Researcher: The target is a bacteriophage protein from Burkholderiaceae: MEGKSSCLAGPRTMLPLTHIDARDTEMTIETLAARFQKSKGQPIQLGSDTVCAMYQMPISAGGHVLRILRASAKANPVQGLRLKIGGGELLINGQILSDIVLWADNSPKEVAVSISATKDTVLKIWNVWSIGGAMNAWIGNAGMLVAETDDNIWLRCSDGIGDVDFSDLVVSVDLHSDVGSI

The starting design is a 74-residue minibinder: VDEEYRVVVEVSRDKNDDQNELFFTIRIYDLDGTLVLEAYLMHFYDDDEEEIETDATLILPDGKYIPLRIIVEN

Co-folded model of the target and the binder:
């Protein structure tokens, strides 16, 4: 059972949206979801930055440890990171699952997830947020800035509410193979 | 509920080398026929799912929300 409940410048300034004729300002700014529709779900470019709807991490067969650091998250709506693996299992807190959500209000800032992959597979990672106990994803301006360093992958996530804001959830992800001595 | 809206959902399916996606365009009209909200939603799904279910909470300009659950047969 997956975690379930839980216990929007204008011409010269920031104009109220309710006062602009026919939402002209909003109609000139295409949402990330609309852009992903044009890219057929593939990552898009914002300037020099890569933005994706879902990050796909290759996982070779065998054991791995995924370390996740939540560097920041806005408090409202509650932010979460969802992880799903097709050809394997995720072990966290003594539970073996294939689909988990790490909610900012009930999980540690630093989490280690053990991965057991039976074959070469893909770990899928994306941001979610909770409204009235309902989990939301992939709507409006939702998306993740991806920045890879030598050691980590940084995901700076925008939830789907209002304008693009890649500070809504910021995490780093680091994958270590758990293969024994070689 | 005494407030009524007309909800129109368009769906298209895209399968490519690496991903399966559904794309939704959701339009909400009031009873006078005025478009109140247009939203775009994407949903990644796996081939072995019989029914693809996605939830979306739409927030109207007045702050009222509309929870939607959309089910598509795979």
């Amino acid at each position: 059972m997956e975690g379930k409940s839980s216990c929007l410048a204008g011409p010269r300034t920031m104009l109220p949206l309710t006062h602009i004729d026919a939402r002209d300002t909003e109609m000139t700014i295409e949402t990330l979801a609309a852009r992903f529709q044009k890219s057929k779900g593939q990552p898009i470019q914002l300037g020099s930055d890569t933005v994706c709807a879902m990050y796909q991490m290759p996982i070779s067969a065998g054991g791995h440890v995924l370390r996740i650091l939540r560097a920041s998250a806005k408090a409202n709506p509650v932010q979460g990171l969802r992880l799903k693996i097709g050809g394997g299992e995720l072990l966290i807190n003594g539970q073996i699952l294939s689909d988990i959500v790490l909610w900012a209000d009930n999980s540690p800032k630093e989490v280690a997830v053990s991965i057991s992959a039976t074959k070469d597979t893909v770990l899928k990672i994306w941001n979610v947020w909770s409204i009235g106990g309902a989990m939301n994803a992939w709507i409006g301006n939702a998306g993740m800035l991806v920045a890879e360093t030598d050691d980590n992958i940084w995901l700076r996530c925008s939830d789907g509410i209002g304008d693009v804001d890649f500070s809504d959830l910021v995490v780093s992800v680091d994958l270590h193979s758990d293969v024994g001595s070689i | 509920v005494d407030e009524e809206y007309r909800v129109v959902v368009e769906v298209s399916r895209d399968k490519n080398d690496d991903q399966n996606e559904l794309f939704f365009t959701i339009r909400i009209y009031d009873l006078d026929g005025t478009l109140v909200l247009e939203a775009y939603l994407m949903h990644f799904y796996d081939d072995d799912e019989e029914e693809i279910e996605t939830d979306a909470t739409l927030i109207l300009p007045d702050g009222k929300y509309i929870p939607l659950r959309i089910i598509v047969e795979n």

Where do they meet?

Modeller: The binder's third strand makes backbone hydrogen bonds to target W138 and G140. Nearby, the target offers a helix spanning A33 to Q37, a hydrophobic patch around A53 and M54, and the lysines K84 and K124. All structures and outcomes here are computed predictions, not measurements.

Researcher: How does a design with F to H at position 44 bind compared with the start?

Modeller: It is predicted to bind about as well, so the start remains the running best. Histidine keeps phenylalanine's packing against target M54 and W138, loses A53 and hydrogen-bonds to K124, which may compensate.

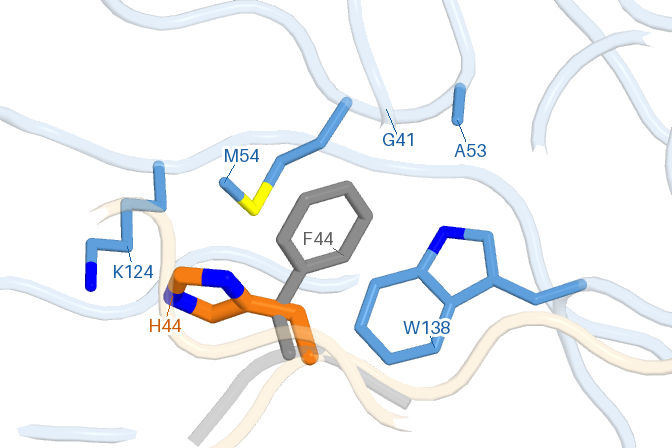
F to H at position 44 near target M54, K124 and W138, with the old side chain gray, the new orange and target residues blue. These views use one predicted model apiece and draw its polar contacts as dashes; only those that persist from model to model count as bonds in the text.

Researcher: What does L to V at position 41 do to binding?

Modeller: It leaves predicted binding essentially unchanged, so leucine stays. On the third strand, the smaller valine still touches target I139 but not W138. Binder Y40 also loses its backbone bond to target G140, apparently at little cost.

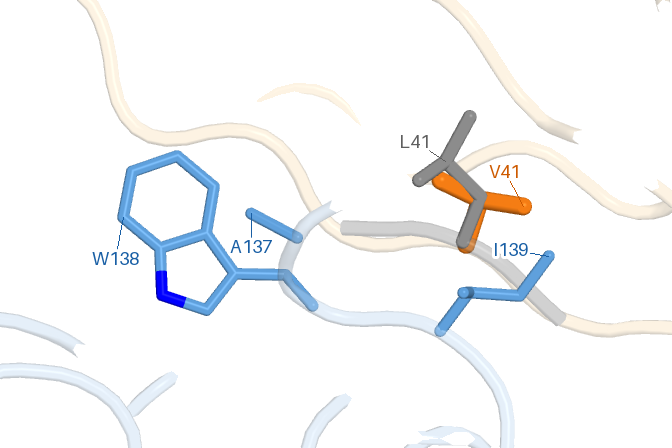
L to V at position 41, near target W138 and I139.

Researcher: Is F to Y at position 23, with F to D at 44, an improvement?

Modeller: No, a predicted regression, and neither is kept. Tyrosine retains packing against target Q37 and K40 and adds a hydrogen bond to G41's backbone. Aspartate forms a salt bridge with target K124 but loses A53. Charge may be a poor exchange for a ring, though neither substitution is isolated.

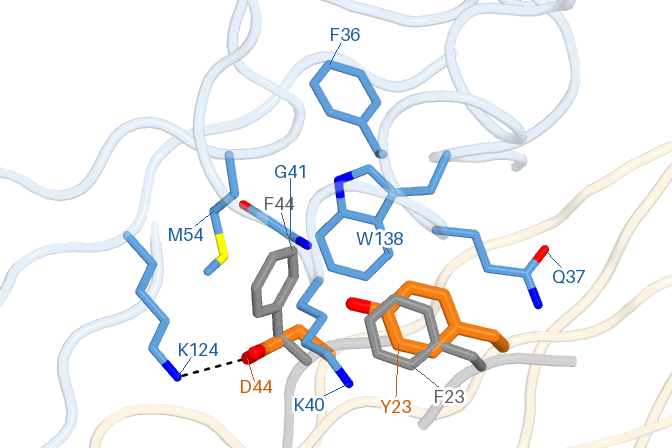
F to Y at position 23 and F to D at 44, near target Q37, K40 and K124.

Researcher: How does affinity change with D to E at position 14, F to M at 44 and D to G at 46?

Modeller: Predicted affinity falls sharply, and the start stands. No reliable pose emerges. Losing binder F44's ring and D46's salt bridges to target K84 and K124 could both matter.

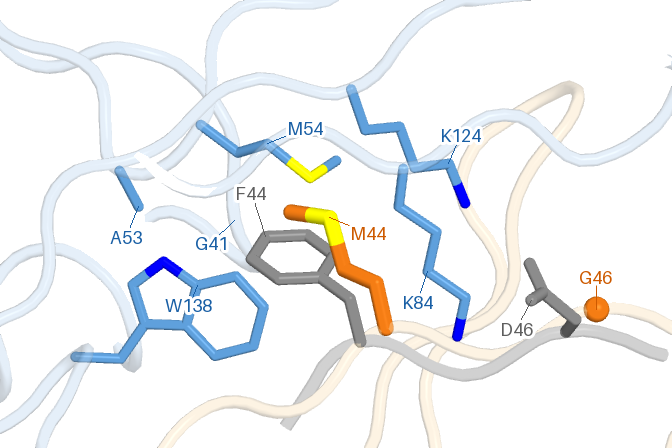
F to M at position 44 and D to G at 46, near target K84, K124 and W138.

Researcher: Is the binder stronger or weaker with Q to E at position 19, L to M at 41 and M to L at 42?

Modeller: Stronger, by prediction, and this becomes the running best. Position 19 trades a hydrogen bond to target G41 for one to Q42, while 41 keeps target I139 but releases W138. Position 42 swaps target A53 for A33, retaining F36. Leucine may suit the helix better, but the credit cannot be divided.

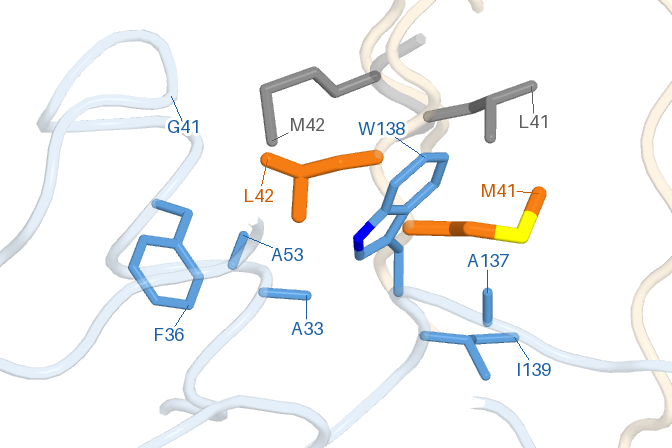
M to L at position 42 and L to M at 41, near target A33, F36 and I139.

Researcher: How does E to D at position 38, with F to L at 44, compare with that design?

Modeller: It is predicted to bind far more weakly and is dropped. Its placement is uncertain. Binder E38 has no lasting target contact beforehand, making the lost ring the likelier cause.

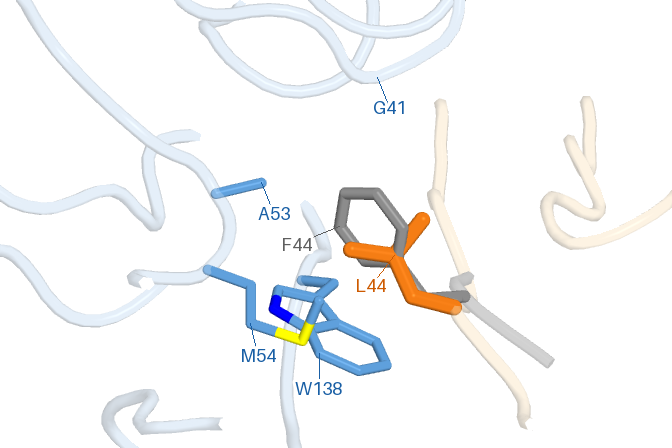
F to L at position 44, near target A53, M54 and W138.

Researcher: What do V to F at position 11 and F to A at 44 do?

Modeller: They greatly impair predicted binding and are discarded. Position 11 stays out of steady contact. Alanine cannot reach target G41 and A53 as phenylalanine does, and binder L42 loses target A33 and F36, suggesting an underfilled interface.

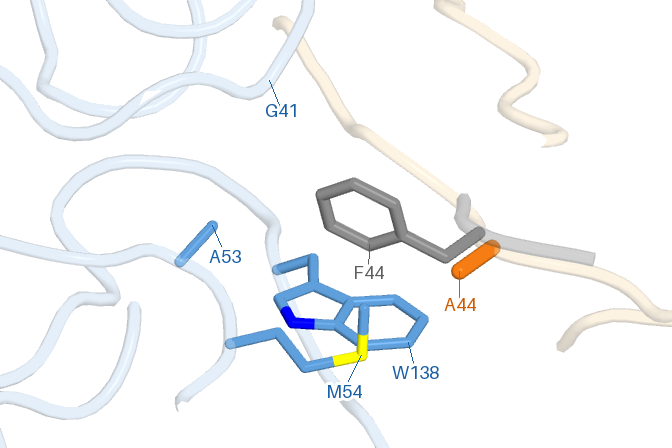
F to A at position 44, near target G41, A53, M54 and W138.

Researcher: Do R to N at position 27 and Y to E at 29 improve binding?

Modeller: No, the prediction worsens, so both are dropped. The pose moves, but neither second-strand position steadily touches the target before or after, so contacts do not explain it.

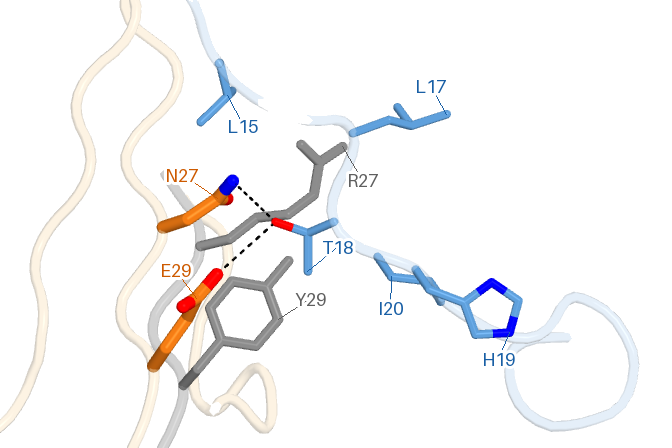
R to N at position 27 and Y to E at 29, with target L17, H19 and I20.

Researcher: What happens to affinity with Y to L at position 29 and M to I at 41?

Modeller: Predicted affinity falls steeply, and the running best stands. Isoleucine keeps target I139, while the backbone bond to target G140 disappears. Valine at 41 loses that bond harmlessly, so replacing binder Y29 may matter despite its lack of stable contact.

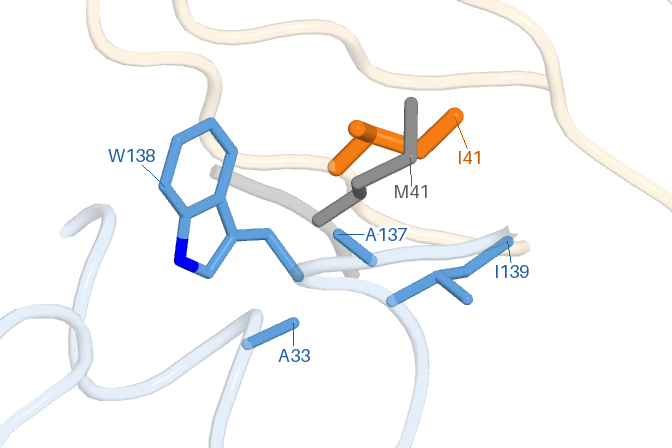
M to I at position 41, near target W138 and I139.

Researcher: Is binding stronger or weaker with Y to L at position 40 and L to W at 42?

Modeller: Neither: it is predicted to be about on par, and the pair is not adopted. Leucine gives up target A33 and Q37, while tryptophan loses A33 but reaches G41, A53 and W138. Both backbone bonds survive, and the packing changes may cancel.

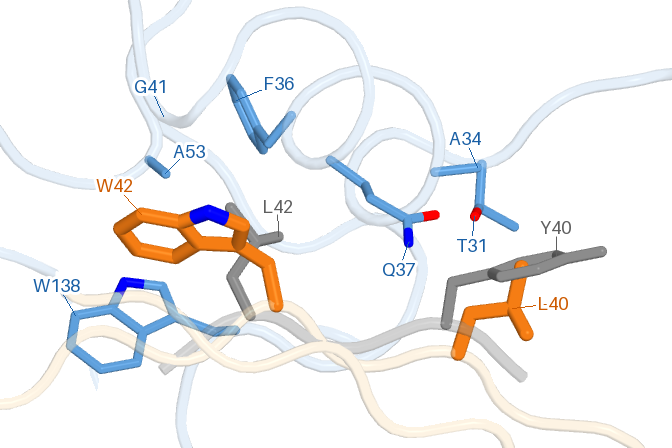
Y to L at position 40 and L to W at 42, near target A34, F36 and W138.

Researcher: How does the design bind with R to E at position 27, Y to F at 40 and F to L at 44?

Modeller: Far more weakly, by prediction, so none is retained. There is no dependable pose to interpret, though leucine at 44 again accompanies a large loss.

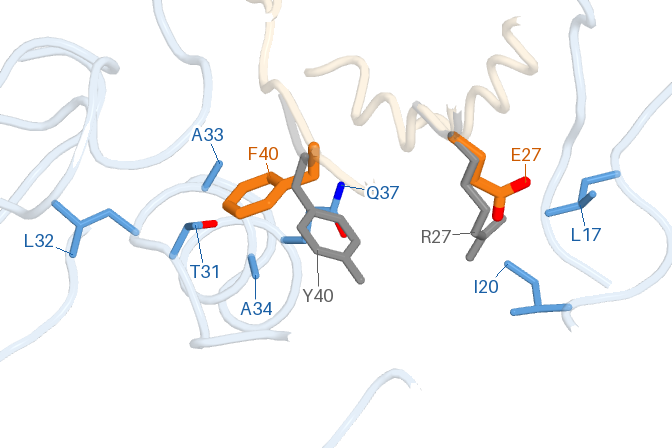
Y to F at position 40 and R to E at 27, laid onto the earlier design's pose, with target I20, A33 and Q37.

Researcher: What does F to I at position 24 do?

Modeller: It enhances predicted binding and joins the running best. This second-strand residue keeps its backbone bond to target Q37. As the pose shifts, binder A39 meets target I139, and binder M41 and L42 engage Q37, though L42 leaves A33. The benefit therefore seems indirect.

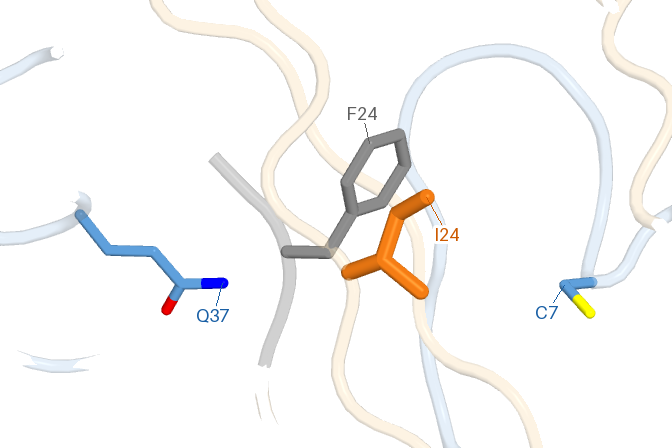
F to I at position 24, with target C7 and Q37.

Researcher: Are D to E at position 46 and D to Q at 55 an improvement?

Modeller: Yes, a predicted improvement, and both carry forward. The longer glutamate keeps the loop's salt bridges to target K84 and K124 and adds packing against K84. On the fourth strand, glutamine turns a glancing contact into a hydrogen bond to target M135's backbone. Extra reach may help either position.

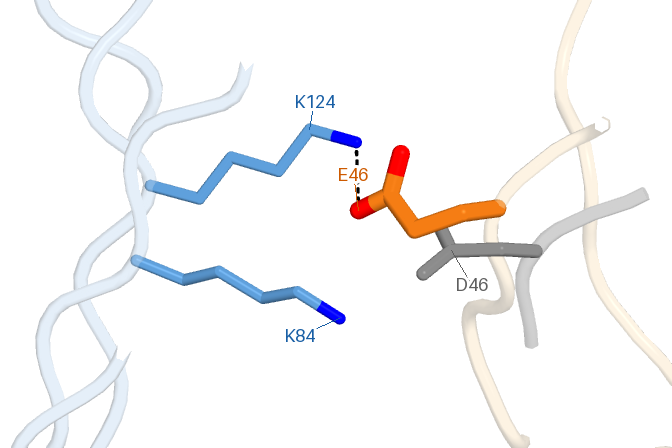
D to E at position 46, near target K84 and K124.

Researcher: How does affinity respond to E to D at position 19, F to Y at 44 and E to M at 49?

Modeller: Predicted affinity drops greatly, so all are discarded. Aspartate still bonds to target Q42, and position 49 makes no persistent contact. Tyrosine hydrogen-bonds to target G41 but loses A53, and binder L42 loses target A33 and Q37. The added hydroxyl may disturb the packing.

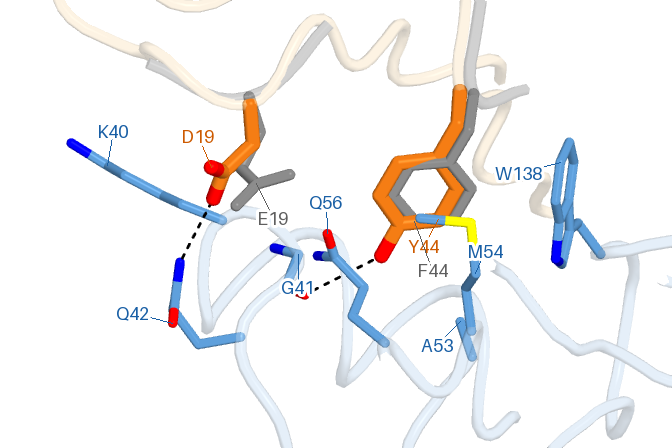
F to Y at position 44 and E to D at 19, near target G41, Q42 and A53.

Researcher: Is binding stronger or weaker with L to Y at position 35, Y to H at 40 and I to Y at 59?

Modeller: Weaker, as modelled, and the running best stays. Position 35 remains unengaged, histidine preserves tyrosine's contacts, and position 59 adds target I131 to I161. These contacts leave the decline unexplained.

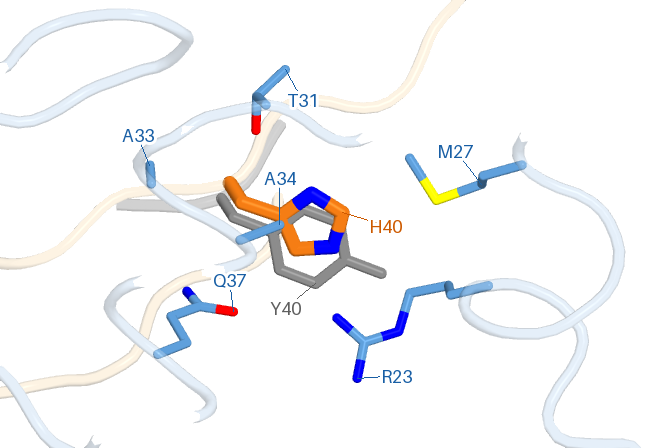
Y to H at position 40, near target A33, A34 and Q37.

Researcher: How does a design with D to E at position 18, E to I at 21 and L to V at 58 compare?

Modeller: It is predicted to bind much like the running best and is not adopted. Isoleucine cannot make glutamate's hydrogen bond to target G41, suggesting that bond is dispensable. Positions 18 and 58 have little or no contact either way.

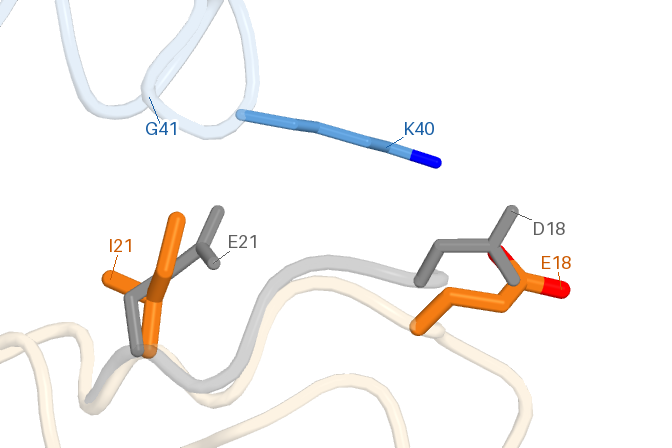
E to I at position 21 and D to E at 18, near target K40 and G41.

Researcher: Which design is best overall?

Modeller: The one carrying E19, I24, M41, L42, E46 and Q55, predicted to bind far better than the start, with a confidently modelled interface: VDEEYRVVVEVSRDKNDDENELFITIRIYDLDGTLVLEAYMLHFYEDDEEEIETQATLILPDGKYIPLRIIVEN

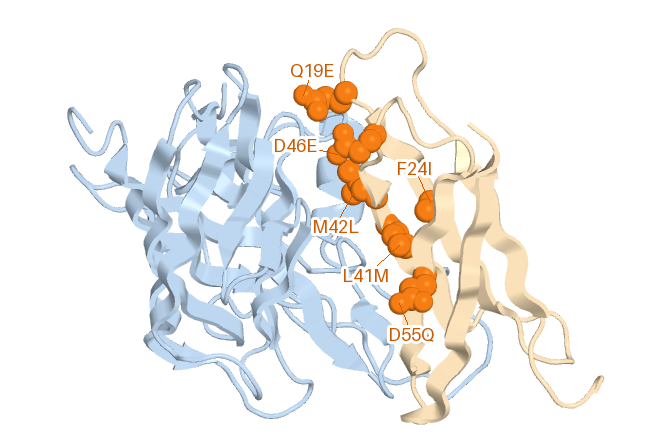
The final complex, with the target pale blue, the binder pale orange and side chains that differ from the start as orange spheres.

Researcher: What does this target want from a binder?

Modeller: The predictions favor a strand whose positions 40 and 42 make backbone bonds to target G140 and W138, with largely hydrophobic side chains at 40 to 42 covering the helix and I139. They favor phenylalanine at 44 against target A53, M54 and W138, with histidine tolerated. Isoleucine at 24 helps on its own. Glutamate at 46, facing the lysines, and glutamine at 55, reaching target M135, help as a pair.

They argue against nonaromatic residues or tyrosine at 44, and against replacing binder Y29, although those warnings all come from combined substitutions.